# Mutating an antibody Fv against a MerR family regulator

An aspartate on one of the target's helices stood out at this site, because aromatic, basic and aliphatic side chains of the starting antibody all converged on it. The target was a MerR family DNA-binding transcriptional regulator from Actinomycetes, and the binder was an antibody Fv. All structures and binding outcomes here came from computation, and none was measured.

Target sequence: MGEVMQIGEVATRTELSLRSLRHWEEVGLLKPSGRTEGGFRLYTEADVDKILVIRRMKPLGFSIDEMKAVMSDLEVLDDPATDAAGRAASRERLVAVESDAEERRARLARQLEMADEFIGLLSARRT

Starting Fv: VH: QVQLVQSGAEVKKPGASVKVSCKAFGYDFTEYAIHWVRQAPGQGLEWVGWIRPSKGNTNYAQKFQGRVTMTRDTSISTAYMELSRLRSDDTAVYYCARYRYLLGFFDIWGQGTMVTVSS VL: DIQMTQSPSSVSASVGDRVTIACRASESIGYGLNWYQQRPGKAPQLLIYAARSLHSGVPSRFSGSGSGTDFTLTINSLQPEDFATYYCQQYRATPFTFGGGTKLEIK

Here is the predicted structure of the unmutated complex.
Amino acid sequence: MGEVMQIGEVATRTELSLRSLRHWEEVGLLKPSGRTEGGFRLYTEADVDKILVIRRMKPLGFSIDEMKAVMSDLEVLDDPATDAAGRAASRERLVAVESDAEERRARLARQLEMADEFIGLLSARRT
Amino acid sequence: QVQLVQSGAEVKKPGASVKVSCKAFGYDFTEYAIHWVRQAPGQGLEWVGWIRPSKGNTNYAQKFQGRVTMTRDTSISTAYMELSRLRSDDTAVYYCARYRYLLGFFDIWGQGTMVTVSS
Amino acid sequence: DIQMTQSPSSVSASVGDRVTIACRASESIGYGLNWYQQRPGKAPQLLIYAARSLHSGVPSRFSGSGSGTDFTLTINSLQPEDFATYYCQQYRATPFTFGGGTKLEIK
């Protein structure tokens, strides 16, 4: 038994809206570990860890289905009961995801550079 | 308060065994692996292995395979590392640490247990 | 095993200085690198994870950079409490391995 949280505390800790967290549950991306007798969602620290991983994929533009696939493969690598072939397949897919994520990161970095250039242009005109 | 509290210092002779304990507080002990890392005096950090408390499964660095055994007692939220056939070069501080596998880091460390192996 | 080579082994600097510590992996580890600070007689504490991400509560004068095989920890405007040994650590593959450490001494 460990600490459990309701969705309001989770939203605060993860800096996500309640709507986003509920949506992720609706689409099967997130599953709370339990519920209160009144039906309120209960989350563990491990659930928050999963939410934080998902949150990092959103700015890179991964789709819901892509994020589900990534979370599934990460869970396979954590599960010692998975056979060697299943683990190898998940590792191979995650190597491809890492490469894709780096390309997406590079695109964001270029966009940041363009934003900085525009802000700099505006500042120069104000002087 | 999340913390890991380890057993006290040990002095052993070569050939003996030592068992270090690591008690978890403030979180669900079964949800995170406990890793063991050692540090010889004046030297760097060396990974020994991990145990997942939920199922008791383990992974040991090849260097320690056959000499280390990691166990746990989930009823008291405690992990154990036993190292057998001790040598003088096993003298080190032994740390347990909680691993956040999805985030990829050790976030909470025990205070360390000094194990001294001398004739 | 993935070998982590850290340099320099020690550095002496003054309060307010900028200090840079390097870490090199024997093969690509992507962003799978953490930095830890260890004060004398204490357990290591996480500073940076995923090569570049600052752990909660760590002062912003710490930053990490790099990917693949070459990584850097930078401390801007060194403070007296920054006296410690710093370790890089890869988590791409078991056995997890650490750099040899960099001891930071203040003049």

H: and L: mark the antibody's heavy and light chains, and unprefixed residues belong to the target. Numbering runs sequentially along each chain. Each variant was built on the template, meaning the best design up to that point.

## Valine in place of H:Arg52

H:Arg52, in CDR-H2, lay against Asp78, forming a salt bridge with its side chain and a hydrogen bond to its backbone. The valine variant was predicted to be a weaker binder than the template.

It could not be placed reliably on the target, so its contacts were unknown. Valine presumably lacked the reach and charge to engage Asp78.

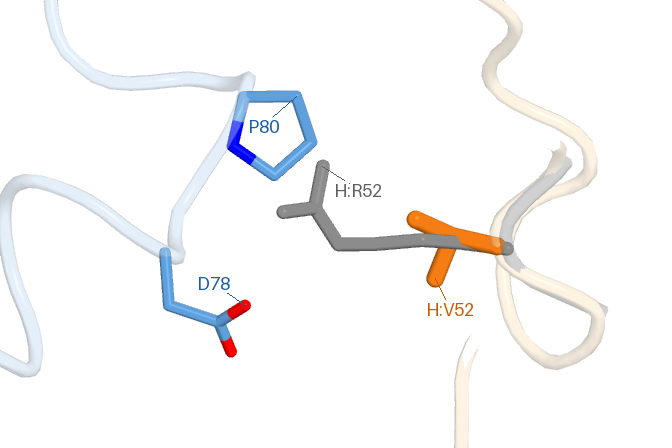
Valine (orange) in place of H:Arg52 (gray), overlaid on the template's pose, with target residues Asp78 and Pro80 in blue. Throughout, dashed lines are the polar contacts of just the one model drawn; a bond that most other predictions lack is treated as absent in the text.

## Histidine in place of H:Asp28, glutamine in place of L:Arg52

H:Asp28, in CDR-H1, only grazed Met1 and Gly2, while L:Arg52, in CDR-L2, sat near the similarly charged Arg105. Put simply, the pair made the modelled binder stick less tightly.

No dependable pose emerged. The old contacts did not explain the loss, and neither mutation could be blamed individually.

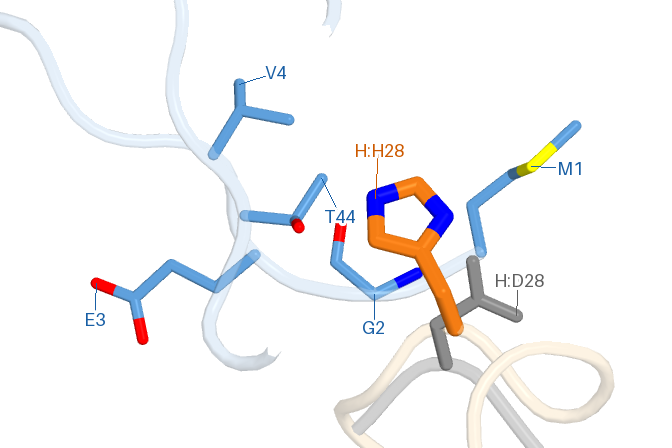
Histidine in place of H:Asp28, with target residues Met1, Gly2, Glu3, Val4 and Thr44.

## Lysine in place of H:Tyr32

H:Tyr32, in CDR-H1, rested against Glu45, Ala46 and Asp49, the aspartate described above. It hydrogen-bonded to Asp49 and to the backbone of Glu45 and Ala46. Swapping in lysine left a much weaker predicted binder.

Its binding geometry was uncertain. A positive charge might seem suited to this acidic patch, but a flexible lysine probably could not reproduce tyrosine's packing and hydrogen bonds.

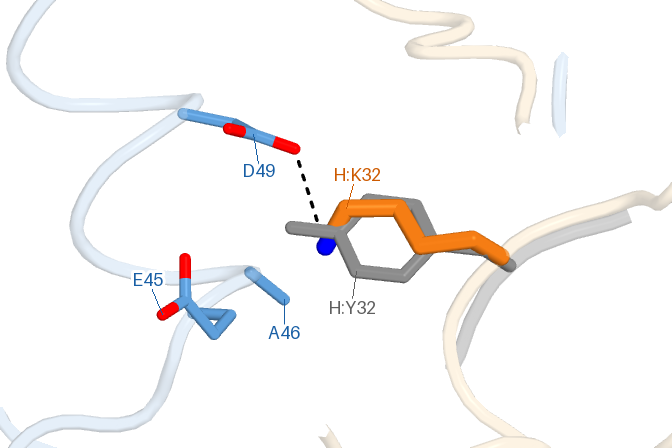
Lysine in place of H:Tyr32, with target residues Glu45, Ala46 and Asp49.

## Glutamate in place of L:Tyr49

The framework residue L:Tyr49 made a hydrogen bond to Arg56. The glutamate variant was computed to be a far stronger binder, and it became the template.

L:Glu49 formed a salt bridge with Arg56. Elsewhere, H:Tyr101 gained a hydrogen bond to the Leu74 backbone, and H:Leu103 settled against Leu52. Giving the arginine an oppositely charged partner was the likely cause, perhaps helped by a closer fit of CDR-H3.

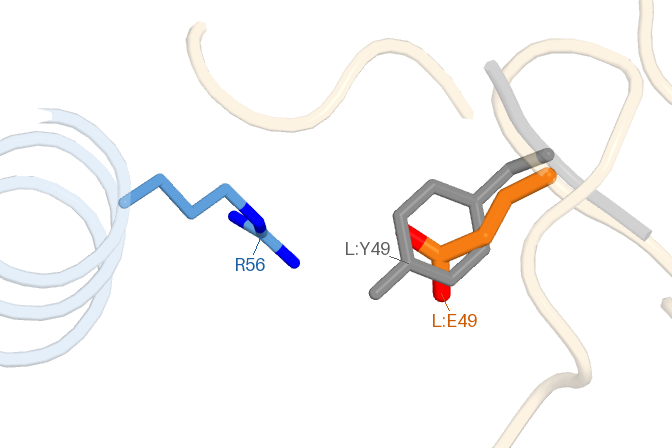
Glutamate in place of L:Tyr49, with target residue Arg56.

## Tyrosine in place of H:Glu31

H:Glu31, in CDR-H1, hydrogen-bonded to Thr44 and touched both Thr44 and Ala46. Tyrosine made the binder hold less tightly in the prediction.

The ring kept the packing but lost the hydrogen bond. H:Tyr101 picked up contact with Leu77, while the bonds from H:Arg52 and H:Tyr101 to the target backbone disappeared. The extra bulk may have shifted the binder enough to disturb those polar contacts.

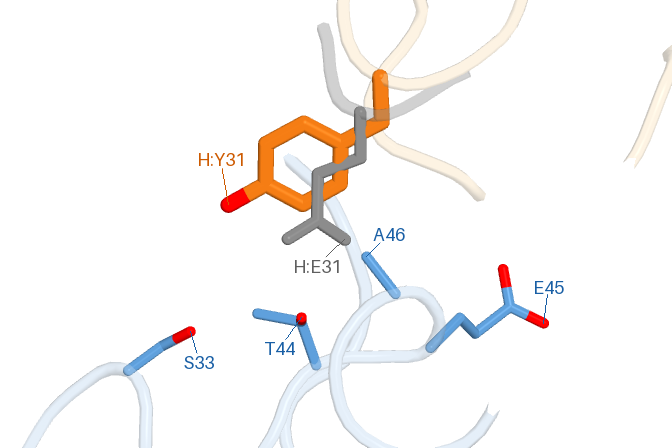
Tyrosine in place of H:Glu31, with target residues Ser33, Thr44, Glu45 and Ala46.

## Proline in place of H:Tyr32

H:Tyr32 still supplied packing and hydrogen bonds across Glu45, Ala46 and Asp49. Swapping in proline was predicted to leave the Fv a weaker binder.

Proline made no consistent contact with the target, and neighbouring H:Glu31 came away from Ala46. As with lysine, losing the aromatic ring and its hydroxyl seemed the simplest explanation.

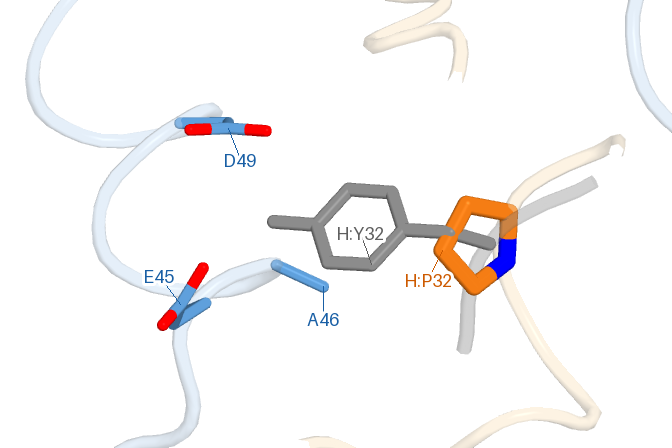
Proline in place of H:Tyr32, with target residues Glu45, Ala46 and Asp49.

## Aspartate in place of H:Tyr101

H:Tyr101, in CDR-H3, leaned on Asp78 and hydrogen-bonded to the Leu74 backbone. The aspartate variant came out as a weaker predicted binder than the template.

Those contacts gave way to a negative charge close to Asp78, and H:Arg52 lost its salt bridge to that residue. Repulsion between the carboxylates probably unsettled this part of the interface.

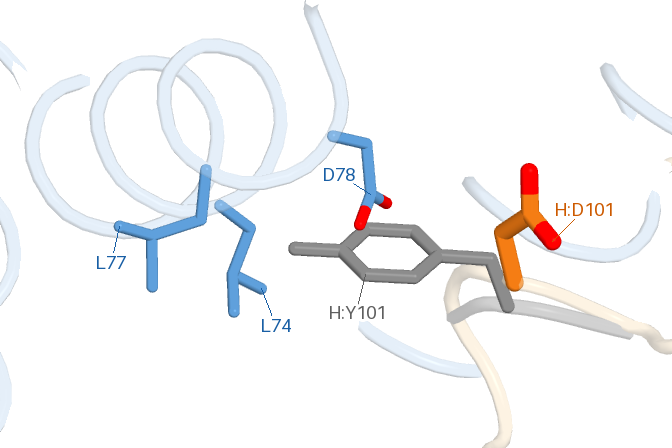
Aspartate in place of H:Tyr101, with target residues Leu74, Leu77 and Asp78.

## Phenylalanine in place of H:Tyr27

H:Tyr27, in CDR-H1, made only glancing contact with Gly2, Glu3 and Glu45. In short, removing its hydroxyl made the modelled binder stick less tightly.

Phenylalanine still brushed Gly2 and Glu3, and H:Lys55 gained packing against Pro80. However, H:Glu31 lost its hold on Thr44 and Ala46, and H:Asp107 ended up near the like-charged Glu45. The hydroxyl may have helped position the loop despite contributing little direct contact.

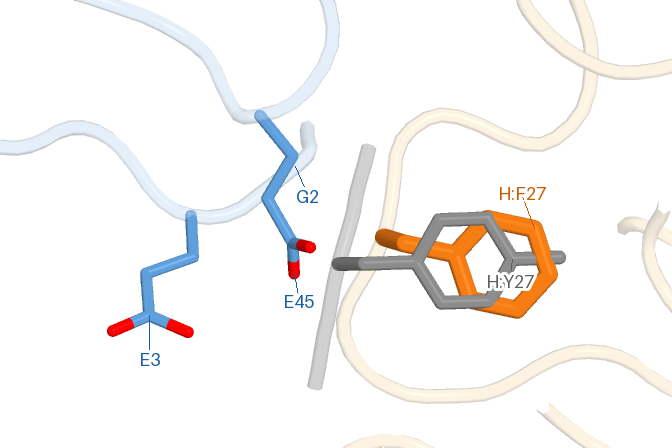
Phenylalanine in place of H:Tyr27, with target residues Gly2, Glu3 and Glu45.

## Tyrosine in place of H:Leu102

H:Leu102, in CDR-H3, nestled against Asp49, Lys50 and Leu74. Swapping in tyrosine left a stronger predicted binder, which became the template.

The ring kept those contacts and also reached Val53 and Met71, while H:Tyr101 gained packing against Leu74. The larger side chain probably filled a partly hydrophobic space that leucine had left open.

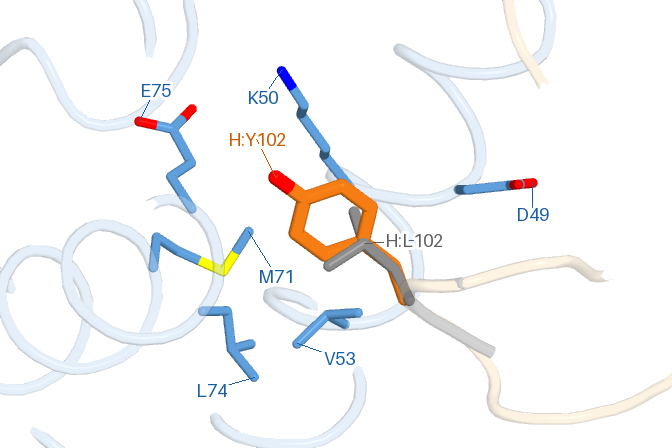
Tyrosine in place of H:Leu102, with target residues Asp49, Lys50, Val53, Met71, Leu74 and Glu75.

## Tyrosine in place of H:Arg100

H:Arg100, in CDR-H3, formed salt bridges with Glu45 and Asp49. The tyrosine variant was predicted to be a far weaker binder than the template.

The model gave no trustworthy arrangement of the complex. These neighbouring acids likely needed a positive partner, which a neutral ring could not provide.

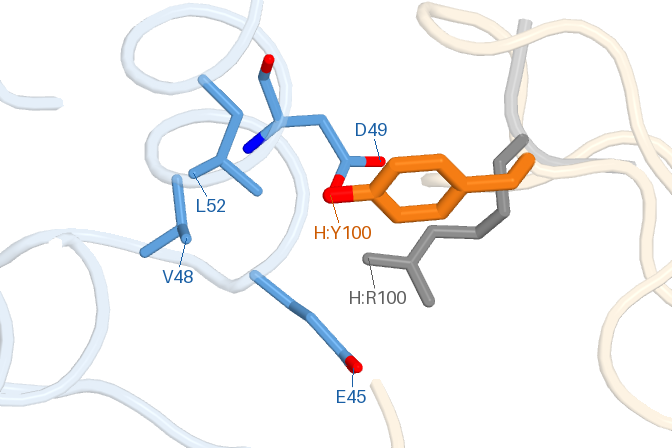
Tyrosine in place of H:Arg100, overlaid on the template's pose, with target residues Glu45, Val48, Asp49 and Leu52.

## Aspartate in place of H:Arg100

This mutation reversed the charge of the same arginine that bridged Glu45 and Asp49. Put simply, it made the binder stick far less tightly in the calculation.

Again the pose was unresolved. Both replacements removed the positive charge, their likely shared problem, and aspartate may have added repulsion.

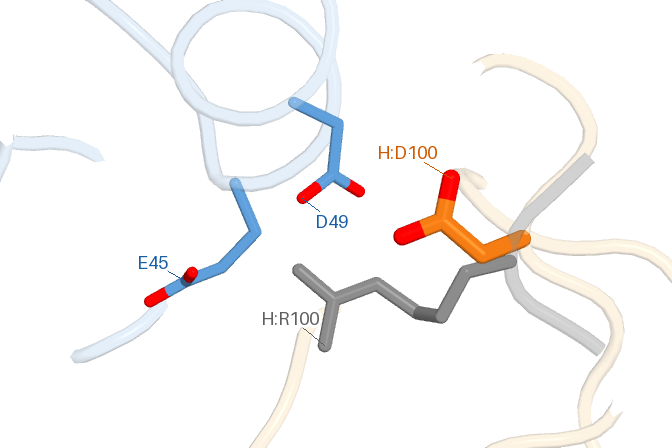
Aspartate in place of H:Arg100, with target residues Glu45 and Asp49.

## Isoleucine in place of H:Tyr32, aspartate in place of L:Arg52

H:Tyr32 engaged Glu45, Ala46 and Asp49, while L:Arg52 remained near Arg105. Swapping in isoleucine and aspartate left a much weaker predicted binder.

L:Asp52 formed a salt bridge with Arg105, and L:Tyr31 also came to rest against that arginine, but H:Ile32 found no stable contact. The earlier H:Tyr32 variants suggested that losing the tyrosine outweighed any light-chain benefit, although neither of these mutations was tested alone.

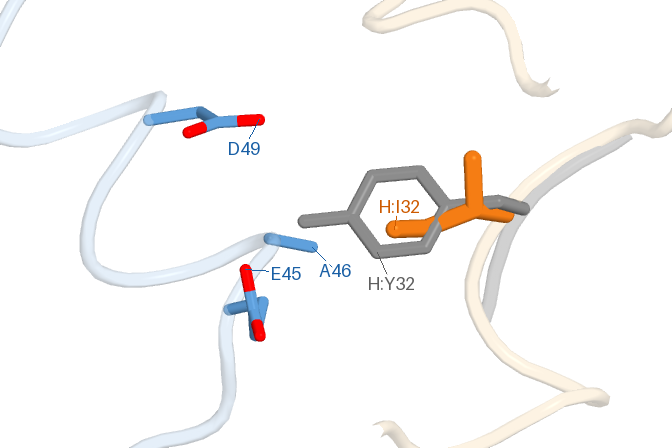
Isoleucine in place of H:Tyr32, with target residues Glu45, Ala46 and Asp49.

## Leucine in place of H:Tyr102, aspartate in place of L:Arg92

H:Tyr102 touched Asp49, Lys50, Val53, Met71 and Leu74, and L:Arg92, in CDR-L3, made a salt bridge with Glu98. The double variant was computed to be a weaker binder than the template.

Leucine fell short of Val53 and Met71, H:Tyr101 lost its packing against Leu74, and L:Asp92 had no lasting target contact. Leucine had already ranked below tyrosine here, so any added cost of breaking the Glu98 bridge remained unclear.

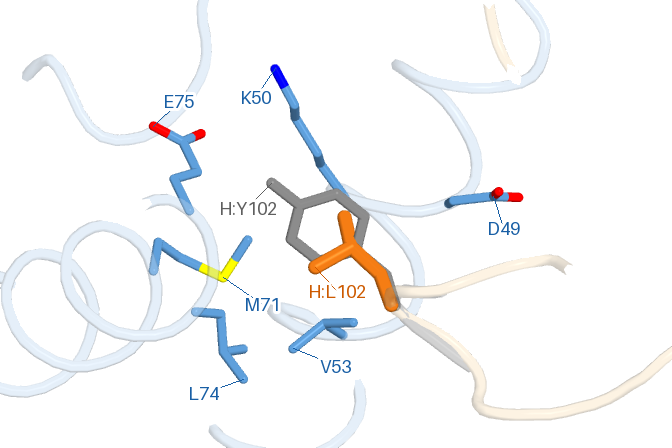
Leucine in place of H:Tyr102, with target residues Asp49, Lys50, Val53, Met71, Leu74 and Glu75.

## Isoleucine in place of H:Asp28, tryptophan in place of H:Lys55

H:Asp28 only skimmed Gly2. H:Lys55, in CDR-H2, had paired with Asp79 in the starting design but now merely brushed Pro80. Together, the mutations made the modelled binder stick more tightly, and both were kept.

H:Ile28 packed against Thr44, and H:Trp55 lay across Pro80 and Ala81. Replacing loosely engaged charges with nonpolar surfaces probably improved the fit to these target loops, though the credit could not be divided.

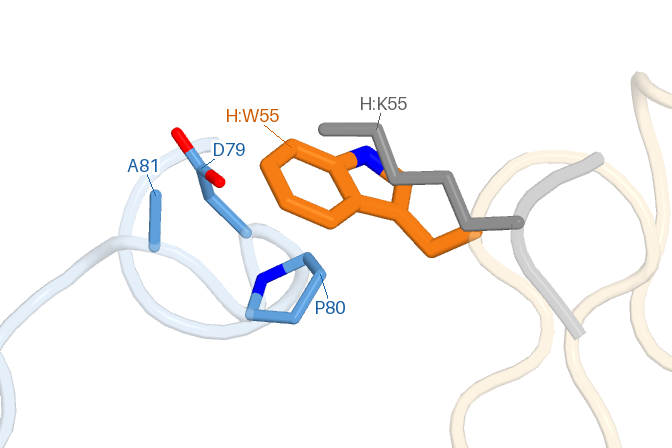
Tryptophan in place of H:Lys55, with target residues Asp79, Pro80 and Ala81.

## The best design and what the target favored

The best design carried L:Glu49, H:Tyr102, H:Ile28 and H:Trp55. Its interface was modelled with confidence, and it was predicted to bind far more strongly than the starting Fv.

Final Fv: VH: QVQLVQSGAEVKKPGASVKVSCKAFGYIFTEYAIHWVRQAPGQGLEWVGWIRPSWGNTNYAQKFQGRVTMTRDTSISTAYMELSRLRSDDTAVYYCARYRYYLGFFDIWGQGTMVTVSS VL: DIQMTQSPSSVSASVGDRVTIACRASESIGYGLNWYQQRPGKAPQLLIEAARSLHSGVPSRFSGSGSGTDFTLTINSLQPEDFATYYCQQYRATPFTFGGGTKLEIK

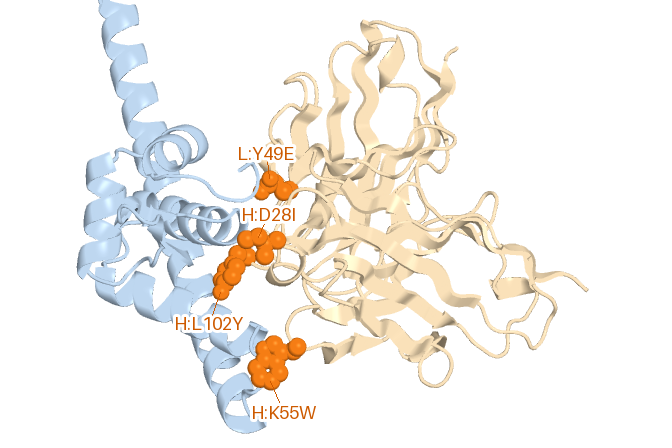
The whole final complex, with the target in pale blue, the binder in pale orange and side chains that differ from the start as orange spheres.

The predictions favored matching charges locally: arginine at H:100 for Glu45 and Asp49, arginine at H:52 for Asp78, and glutamate at L:49 for Arg56. H:Arg98 and L:Arg92 also bridged to Glu45 and Glu98, respectively, but their contributions were never isolated.

Around those charges, they favored tyrosine at H:32 against Glu45, Ala46 and Asp49, at H:101 beside Leu74 and Asp78, and at H:102 reaching Val53 and Met71. Isoleucine at H:28 and tryptophan at H:55 suited the target's loops when introduced together.

The changes to avoid, by these predictions, were replacing H:Tyr32, removing the positive charge at H:100 or H:52, and placing an acid beside Asp78. Polar detail in CDR-H1 counted too, with glutamate preferred to tyrosine at H:31 and tyrosine preferred to phenylalanine at H:27.